# Side-chain edits in a minibinder against ubiquitin-conjugating enzyme E2 27

The target was ubiquitin-conjugating enzyme E2 27 from Arabidopsis thaliana.

Target sequence: MIDFSRIQKELQDCERNQDSSGIRVCPKSDNLTRLTGTIPGPIGTPYEGGTFQIDITMPDGYPFEPPKMQFSTKVWHPNISSQSGAICLDILKDQWSPALTLKTALVSIQALLSAPEPKDPQDAVVAEQYMKNYQVFVSTARYWTETFAKKSSLEEKVKRLVEMGFGDAQVRSAIESSGGDENLALEKLCSA

Starting binder sequence: GAIEAIRRAIAALELSLGAYEGIDAVNRRNGNHSAEARETQREVREHRRLIRLLRRKLRRLEAQ

Co-folded model of the target and the binder:
Amino acid sequence: MIDFSRIQKELQDCERNQDSSGIRVCPKSDNLTRLTGTIPGPIGTPYEGGTFQIDITMPDGYPFEPPKMQFSTKVWHPNISSQSGAICLDILKDQWSPALTLKTALVSIQALLSAPEPKDPQDAVVAEQYMKNYQVFVSTARYWTETFAKKSSLEEKVKRLVEMGFGDAQVRSAIESSGGDENLALEKLCSA
Amino acid sequence: GAIEAIRRAIAALELSLGAYEGIDAVNRRNGNHSAEARETQREVREHRRLIRLLRRKLRRLEAQ
């Protein structure tokens, strides 16, 4: 039987101890076995300025079994699947200890963003790029951070599309009909 | 101006297309037909289409 008291204590400790790391943990609903972790991208990395969401599922055997953690925000990193968000990190597997917590696991994932292990990859495409074409890796990771890990306001999206020569009213209409998707809006604007 | 903004957008999309094409190639090699693999294929097609449309717009602007 899952220890909801331990989970609630960890959530309270995360709230009380919000530090400069910016890491947060919140329940997705009234079900305390399904949580969302939030990690800011580390300063000085291609992930800087991004906010990354982690889907967390607590197993029945927690804390003697590790939490299942998976990025829900797309990220370009050798140790994280670009397709599924699966994370290659030993403390989420065979190096888990009941002394570890959700906070320490999320801090370790943040550290992984700063220090990729390309020779033990989760994503072979990204890892190969990292080792053989590092400048393209950095540019791609930065672009994915801007695209998937940052919220753009409506006005920021409008500004970028108007800069391409489209009219403001036309741009606003295209964004709205595209559910806020800037690339779909741009496709409509170019096809009109 | 508009020409430079469109050129930047094309460059960014070409970078992203290269990433998705790399993933798509591995998926095909491995016989991966998952939902995630199909999403990657859609992204490749969408990037190619948008790049073509932007290149057409760029040519029209440069001809003026």

All structures and outcomes described here were computed rather than measured.

## 1. Binder position 15

As a result of changing L to S at position 15, predicted affinity held about level. In the binder's first helix, L15 had rested against target S139 and T140. Serine kept the S139 contact and formed hydrogen bonds with T140 and the target backbone at V136. These bonds may have offset the loss of nonpolar surface. The starting design was retained.

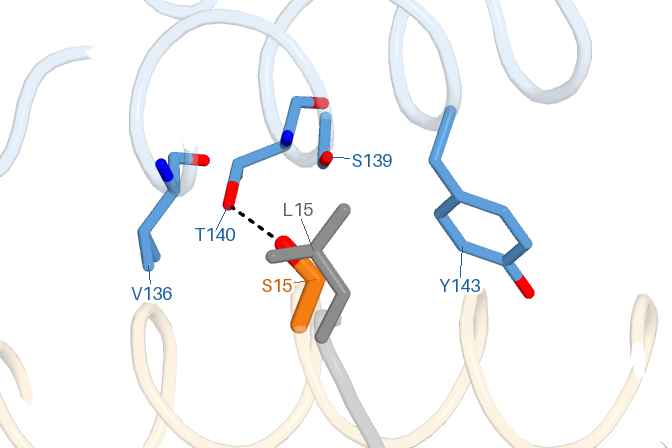
L to S at position 15 beside target V136, S139, T140 and Y143, with the old side chain gray, the new one orange and target residues blue. These views use one predicted model apiece and draw its polar contacts as dashes; the discussion ignores those that don't recur across predictions.

## 2. Binder positions 40 and 49

With T to R at position 40 and R to S at position 49, predicted recognition of the target was far poorer than in the starting design. Both sites lay in the second helix. T40 had only grazed target Q83, whereas R40 brought a positive charge near target K74. S49 gave up the packing and salt bridge that R49 had made with target E187. Either repulsion or the lost charge pair could have been responsible, and neither edit was kept.

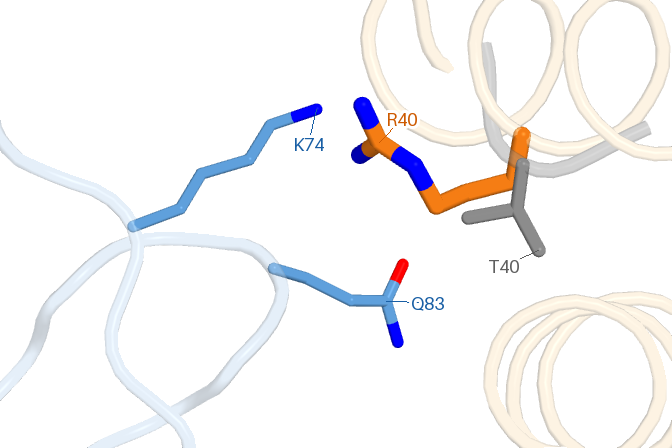
T to R at position 40, with target K74 and Q83.

## 3. Binder positions 6 and 20

In the variant combining I to R at position 6 and Y to V at position 20, modelled binding was far weaker than in the starting design. On the first helix, I6 had contacted target M164, and Y20 had lain against target W144. The variant could not be placed reliably, leaving its contacts unknown. A charge beside methionine and the removal of an aromatic ring were both plausible causes. The pair was discarded.

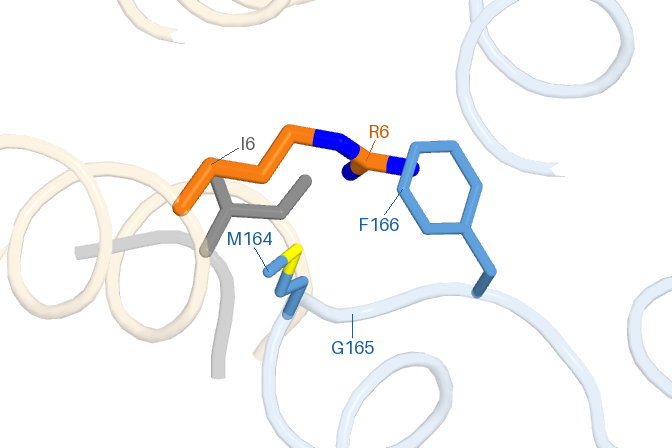
I to R at position 6, with target M164, G165 and F166.

## 4. Binder positions 19 and 57

Changing A to E at position 19 together with K to A at position 57 was predicted to be a large setback. Binder A19 had sat against target W76, and K57, in the second helix, against target F166. No dependable arrangement of the new complex emerged. Glutamate may have been too large or polar beside the tryptophan, or alanine too short to reach the phenylalanine. The starting design remained the best design so far.

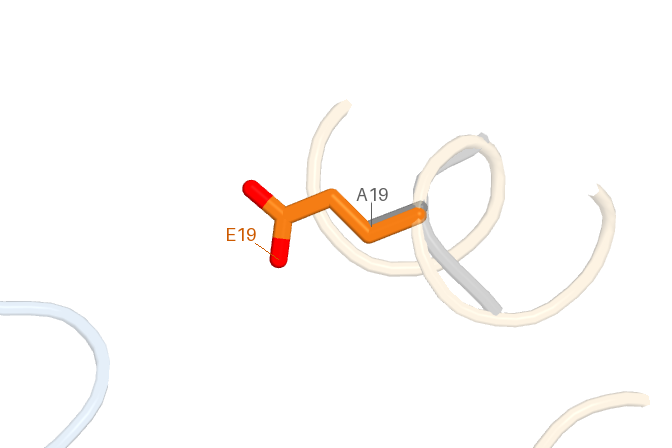
A to E at position 19, with the old binder overlaid on the new pose and no target residue near enough to draw.

## 5. Binder position 9

For A to R at position 9, the prediction was improved binding relative to the starting design. A9, in the first helix, had scarcely reached target M164. Arginine packed against M164 and L186 and formed a salt bridge with target E182. Its long nonpolar stem and charged tip apparently suited this mixed surface well enough to outweigh the like charge of nearby target R160. The edit was carried forward.

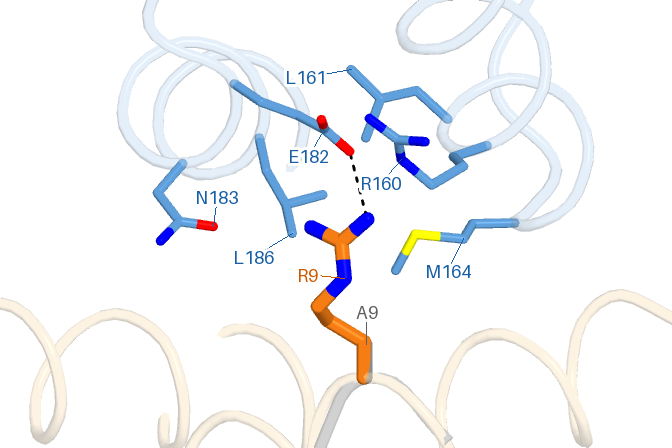
A to R at position 9, with target residues including R160, M164, E182 and L186.

## 6. Binder position 57

Introducing K to R at position 57 left predicted affinity essentially unchanged. Arginine lay against target F166 as lysine had, suggesting that either long, basic side chain could serve there. Elsewhere, binder R9 gained a hydrogen bond to target N183, and binder E36 lost contact with target Q83. Lysine was retained.

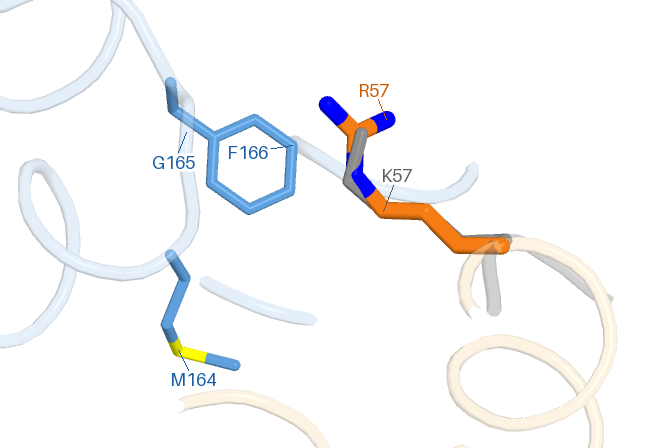
K to R at position 57, with target M164, G165 and F166.

## 7. Binder position 57

As a result of changing K to L at position 57, predicted affinity decreased slightly. Leucine still met target F166. The first helix gained contacts, including a hydrogen bond from S16 to target W144, while binder R49 lost its packing against target E187. A shorter, branched side chain may have suited the site less well than lysine or arginine, although the contacts gave no clear cause. The edit was dropped.

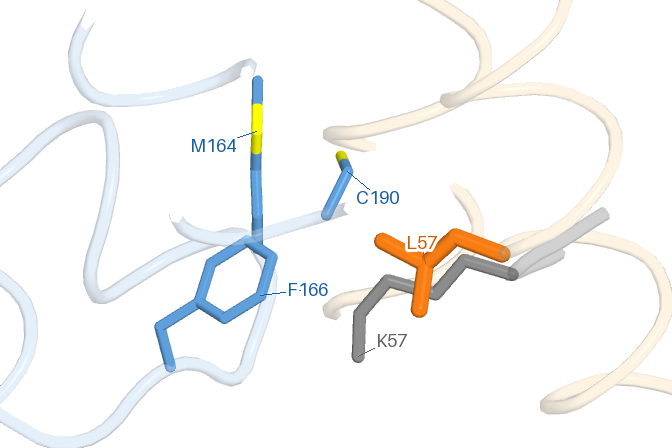
K to L at position 57, with target M164, F166 and C190.

## 8. Binder positions 1 and 12

With G to S at position 1 and A to G at position 12, predicted recognition was slightly improved over the best design so far. The binder's first residue only brushed target E163 in either form. In the first helix, glycine surrendered most of alanine's contact with target Y143. Binder S16 gained a hydrogen bond to target W144, and L15 lost its packing against target T140. The helix may have settled differently, but neither edit could be credited alone. Both were carried forward.

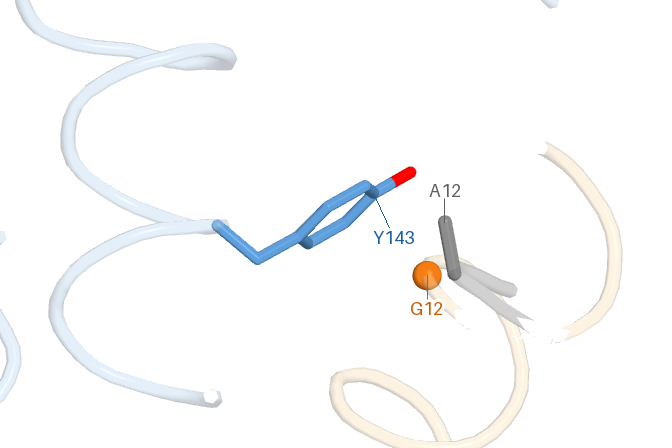
A to G at position 12, with target Y143.

## 9. Binder position 16

In the variant with S to M at position 16, modelled binding was about as strong as in the best design so far. Serine had touched target Y143 and hydrogen-bonded to W144. Methionine lost that bond but spread across the target's aromatic Y143, W144 and F148, and binder A19 also reached W144. Broader packing seemingly compensated for the polar contact without surpassing it. The edit was not adopted.

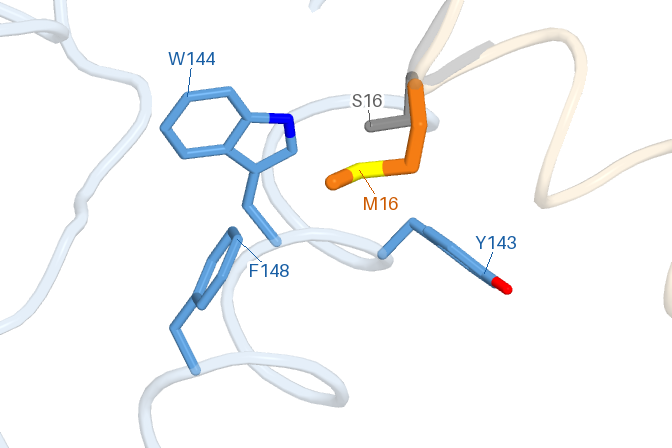
S to M at position 16, with target Y143, W144 and F148.

## 10. Binder position 12

Changing G to M at position 12 was predicted to make little difference. Methionine lay against target Y143, which glycine had hardly touched. Binder L15 regained its contact with target T140, but the hydrogen bond from S16 to target W144 disappeared. These changes may have cancelled one another, and glycine stayed.

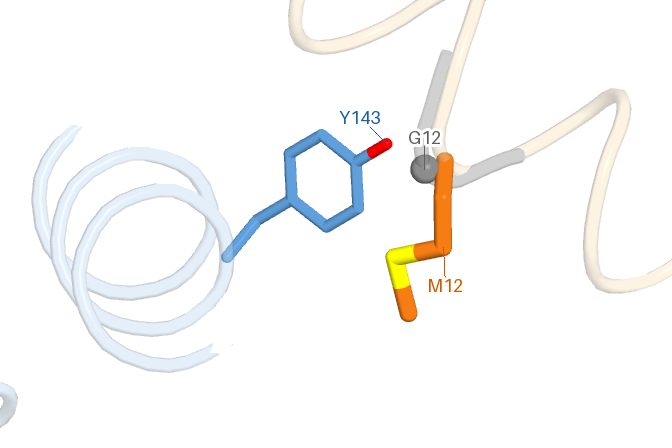
G to M at position 12, with target Y143.

## 11. Binder position 16

For S to N at position 16, computed binding improved relative to the best design so far. Like serine, asparagine contacted target Y143 and hydrogen-bonded to W144, and binder L15 now recovered its packing against target T140. The longer amide may have allowed the hydrogen bond and the neighboring packing to coexist, whereas methionine had supplied packing alone. N16 was carried forward.

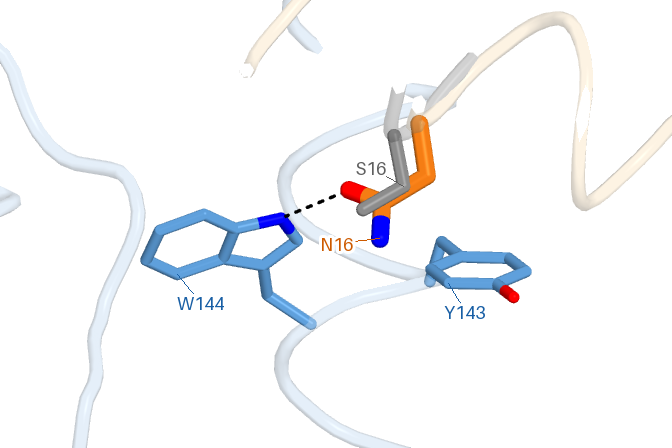
S to N at position 16, with target Y143 and W144.

## 12. Binder position 23

Introducing I to V at position 23 left predicted affinity about the same. In the first helix, valine preserved isoleucine's contacts with target W76 and Q83 and added V125, while binder L53 lost contact with target E187. The site appeared to accept either branched nonpolar residue. Isoleucine was retained.

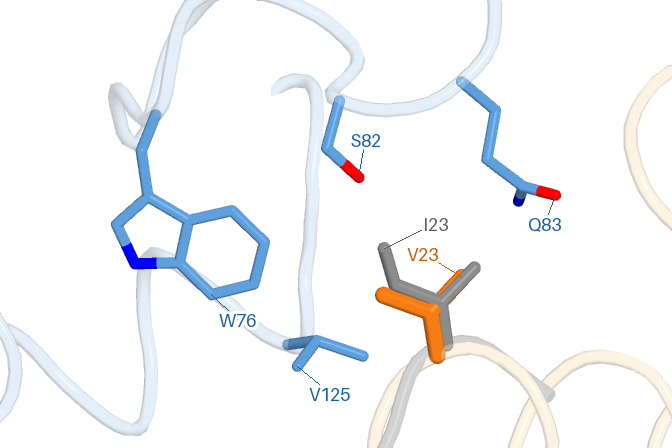
I to V at position 23, with target W76, S82, Q83 and V125.

## 13. Binder position 54

After the change of L to Y at position 54, predicted affinity held. Tyrosine, on the second helix, covered target L186 and C190 as leucine had. Among other shifts, binder R8 gained a salt bridge to target E163, but E46 approached the like charge of target E187, and L50 lost contact with target N183 and L186. The ring was apparently accommodated through offsetting adjustments, and the edit was not kept.

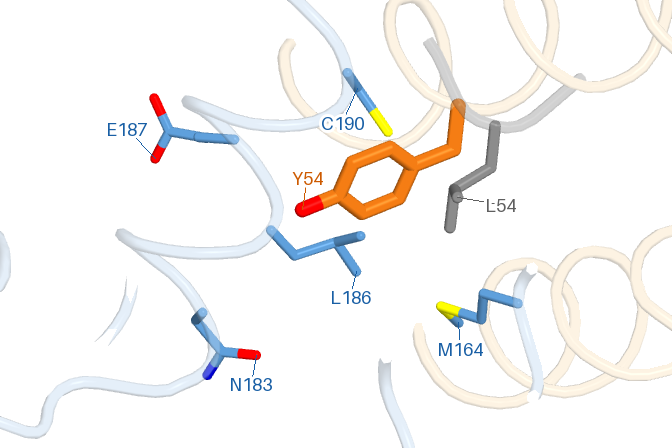
L to Y at position 54, with target residues including N183, L186, E187 and C190.

## 14. Binder position 15

In the variant with L to H at position 15, predicted recognition was poorer than in the best design so far. Histidine kept leucine's contacts with target S139 and T140, reached V136 and added hydrogen bonds to T140. These gains did not explain the decline. Since small, polar serine had been tolerated earlier, the cost may have come from partly burying a bulky polar ring. Leucine stayed.

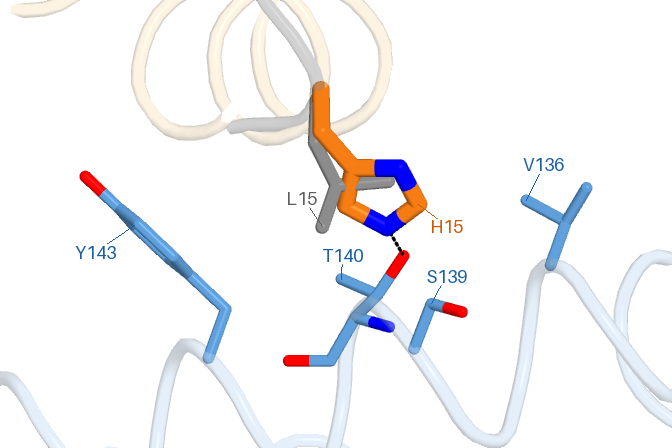
L to H at position 15, with target V136, S139, T140 and Y143.

## 15. Binder position 20

Changing Y to F at position 20 was predicted to be a setback. Both rings rested against target W144, so the contacts offered no explanation. Because the edit removed only the hydroxyl, that group probably contributed, perhaps by suiting polar surroundings, although it had no identified hydrogen bond to the target in the best design so far. Tyrosine was retained.

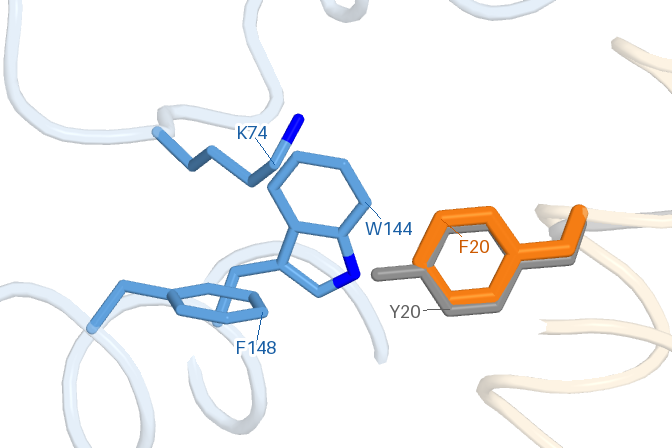
Y to F at position 20, with target K74, W144 and F148.

## 16. Binder positions 6 and 22

For I to T at position 6 combined with G to L at position 22, computed binding was about unchanged. Both sites lay in the first helix. Threonine maintained the contact with target M164, and leucine packed against target V125, which glycine had only skimmed. Binder K57 also gained packing and a hydrogen bond to the M164 backbone. The edits may have been individually neutral or mutually offsetting, and neither was adopted.

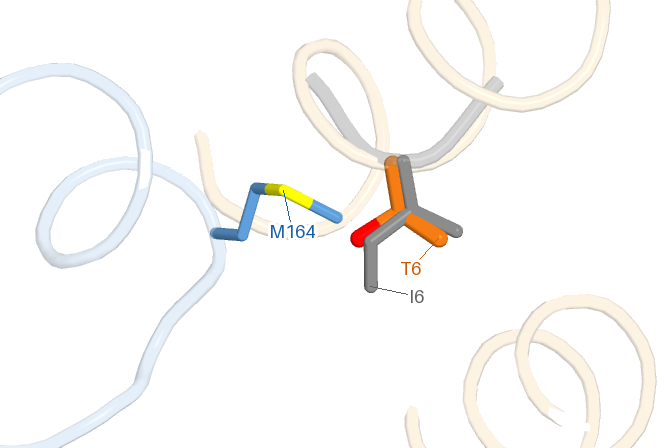
I to T at position 6, with target M164.

## 17. Binder position 12

Introducing G to Y at position 12 decreased the binder's predicted affinity. Tyrosine added packing against target Y143 with no contact lost elsewhere, leaving the result without an obvious cause. Its rigid ring may have fitted less easily than flexible methionine, although methionine had been tested before N16 was present. Glycine was retained.

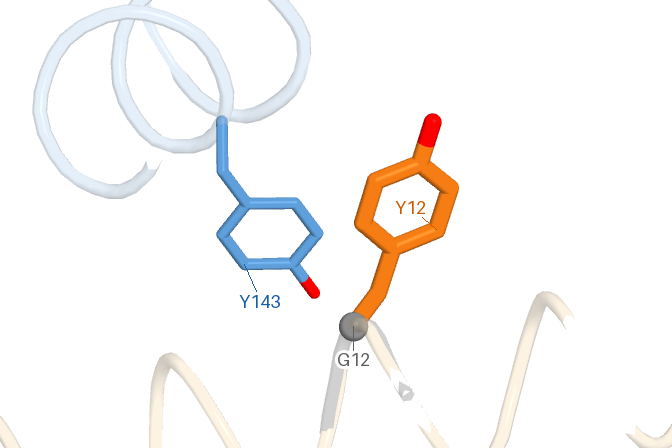
G to Y at position 12, with target Y143.

## Final design and target preferences

The best design overall was variant 11, predicted to bind far better than the starting design and modelled with a confident interface. It carried G to S at position 1, A to R at position 9, A to G at position 12 and S to N at position 16.

Final binder sequence: SAIEAIRRRIAGLELNLGAYEGIDAVNRRNGNHSAEARETQREVREHRRLIRLLRRKLRRLEAQ

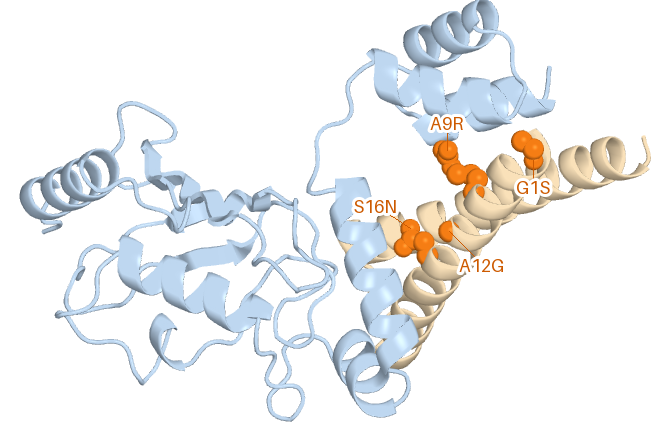
The final complex, with the target pale blue, the binder pale orange and side chains that differ from the start as orange spheres.

The predictions most clearly favored a long, basic side chain at binder position 9, spanning target M164, L186 and E182, and an amide at position 16, hydrogen-bonded to target W144. They also preferred tyrosine to phenylalanine at position 20, against the same tryptophan. Nonpolar binder residues supplied much of the remaining interface: A2, A5 and I6 met target M164, A19 and I23 met W76, and L50, L53 and L54 covered the target helix around L186, E187 and C190. Binder R49 paired with target E187, and lysine or arginine at position 57 suited target F166 slightly better than leucine did.

The predictions disfavored tyrosine at position 12 and histidine at position 15, despite their added contacts. The largest losses came from paired edits that each introduced a charge, at position 6, 19 or 40, while shortening a contacting side chain, at position 20, 57 or 49, respectively. Individual responsibility remained unresolved, but these were the combinations that the predictions most strongly argued against.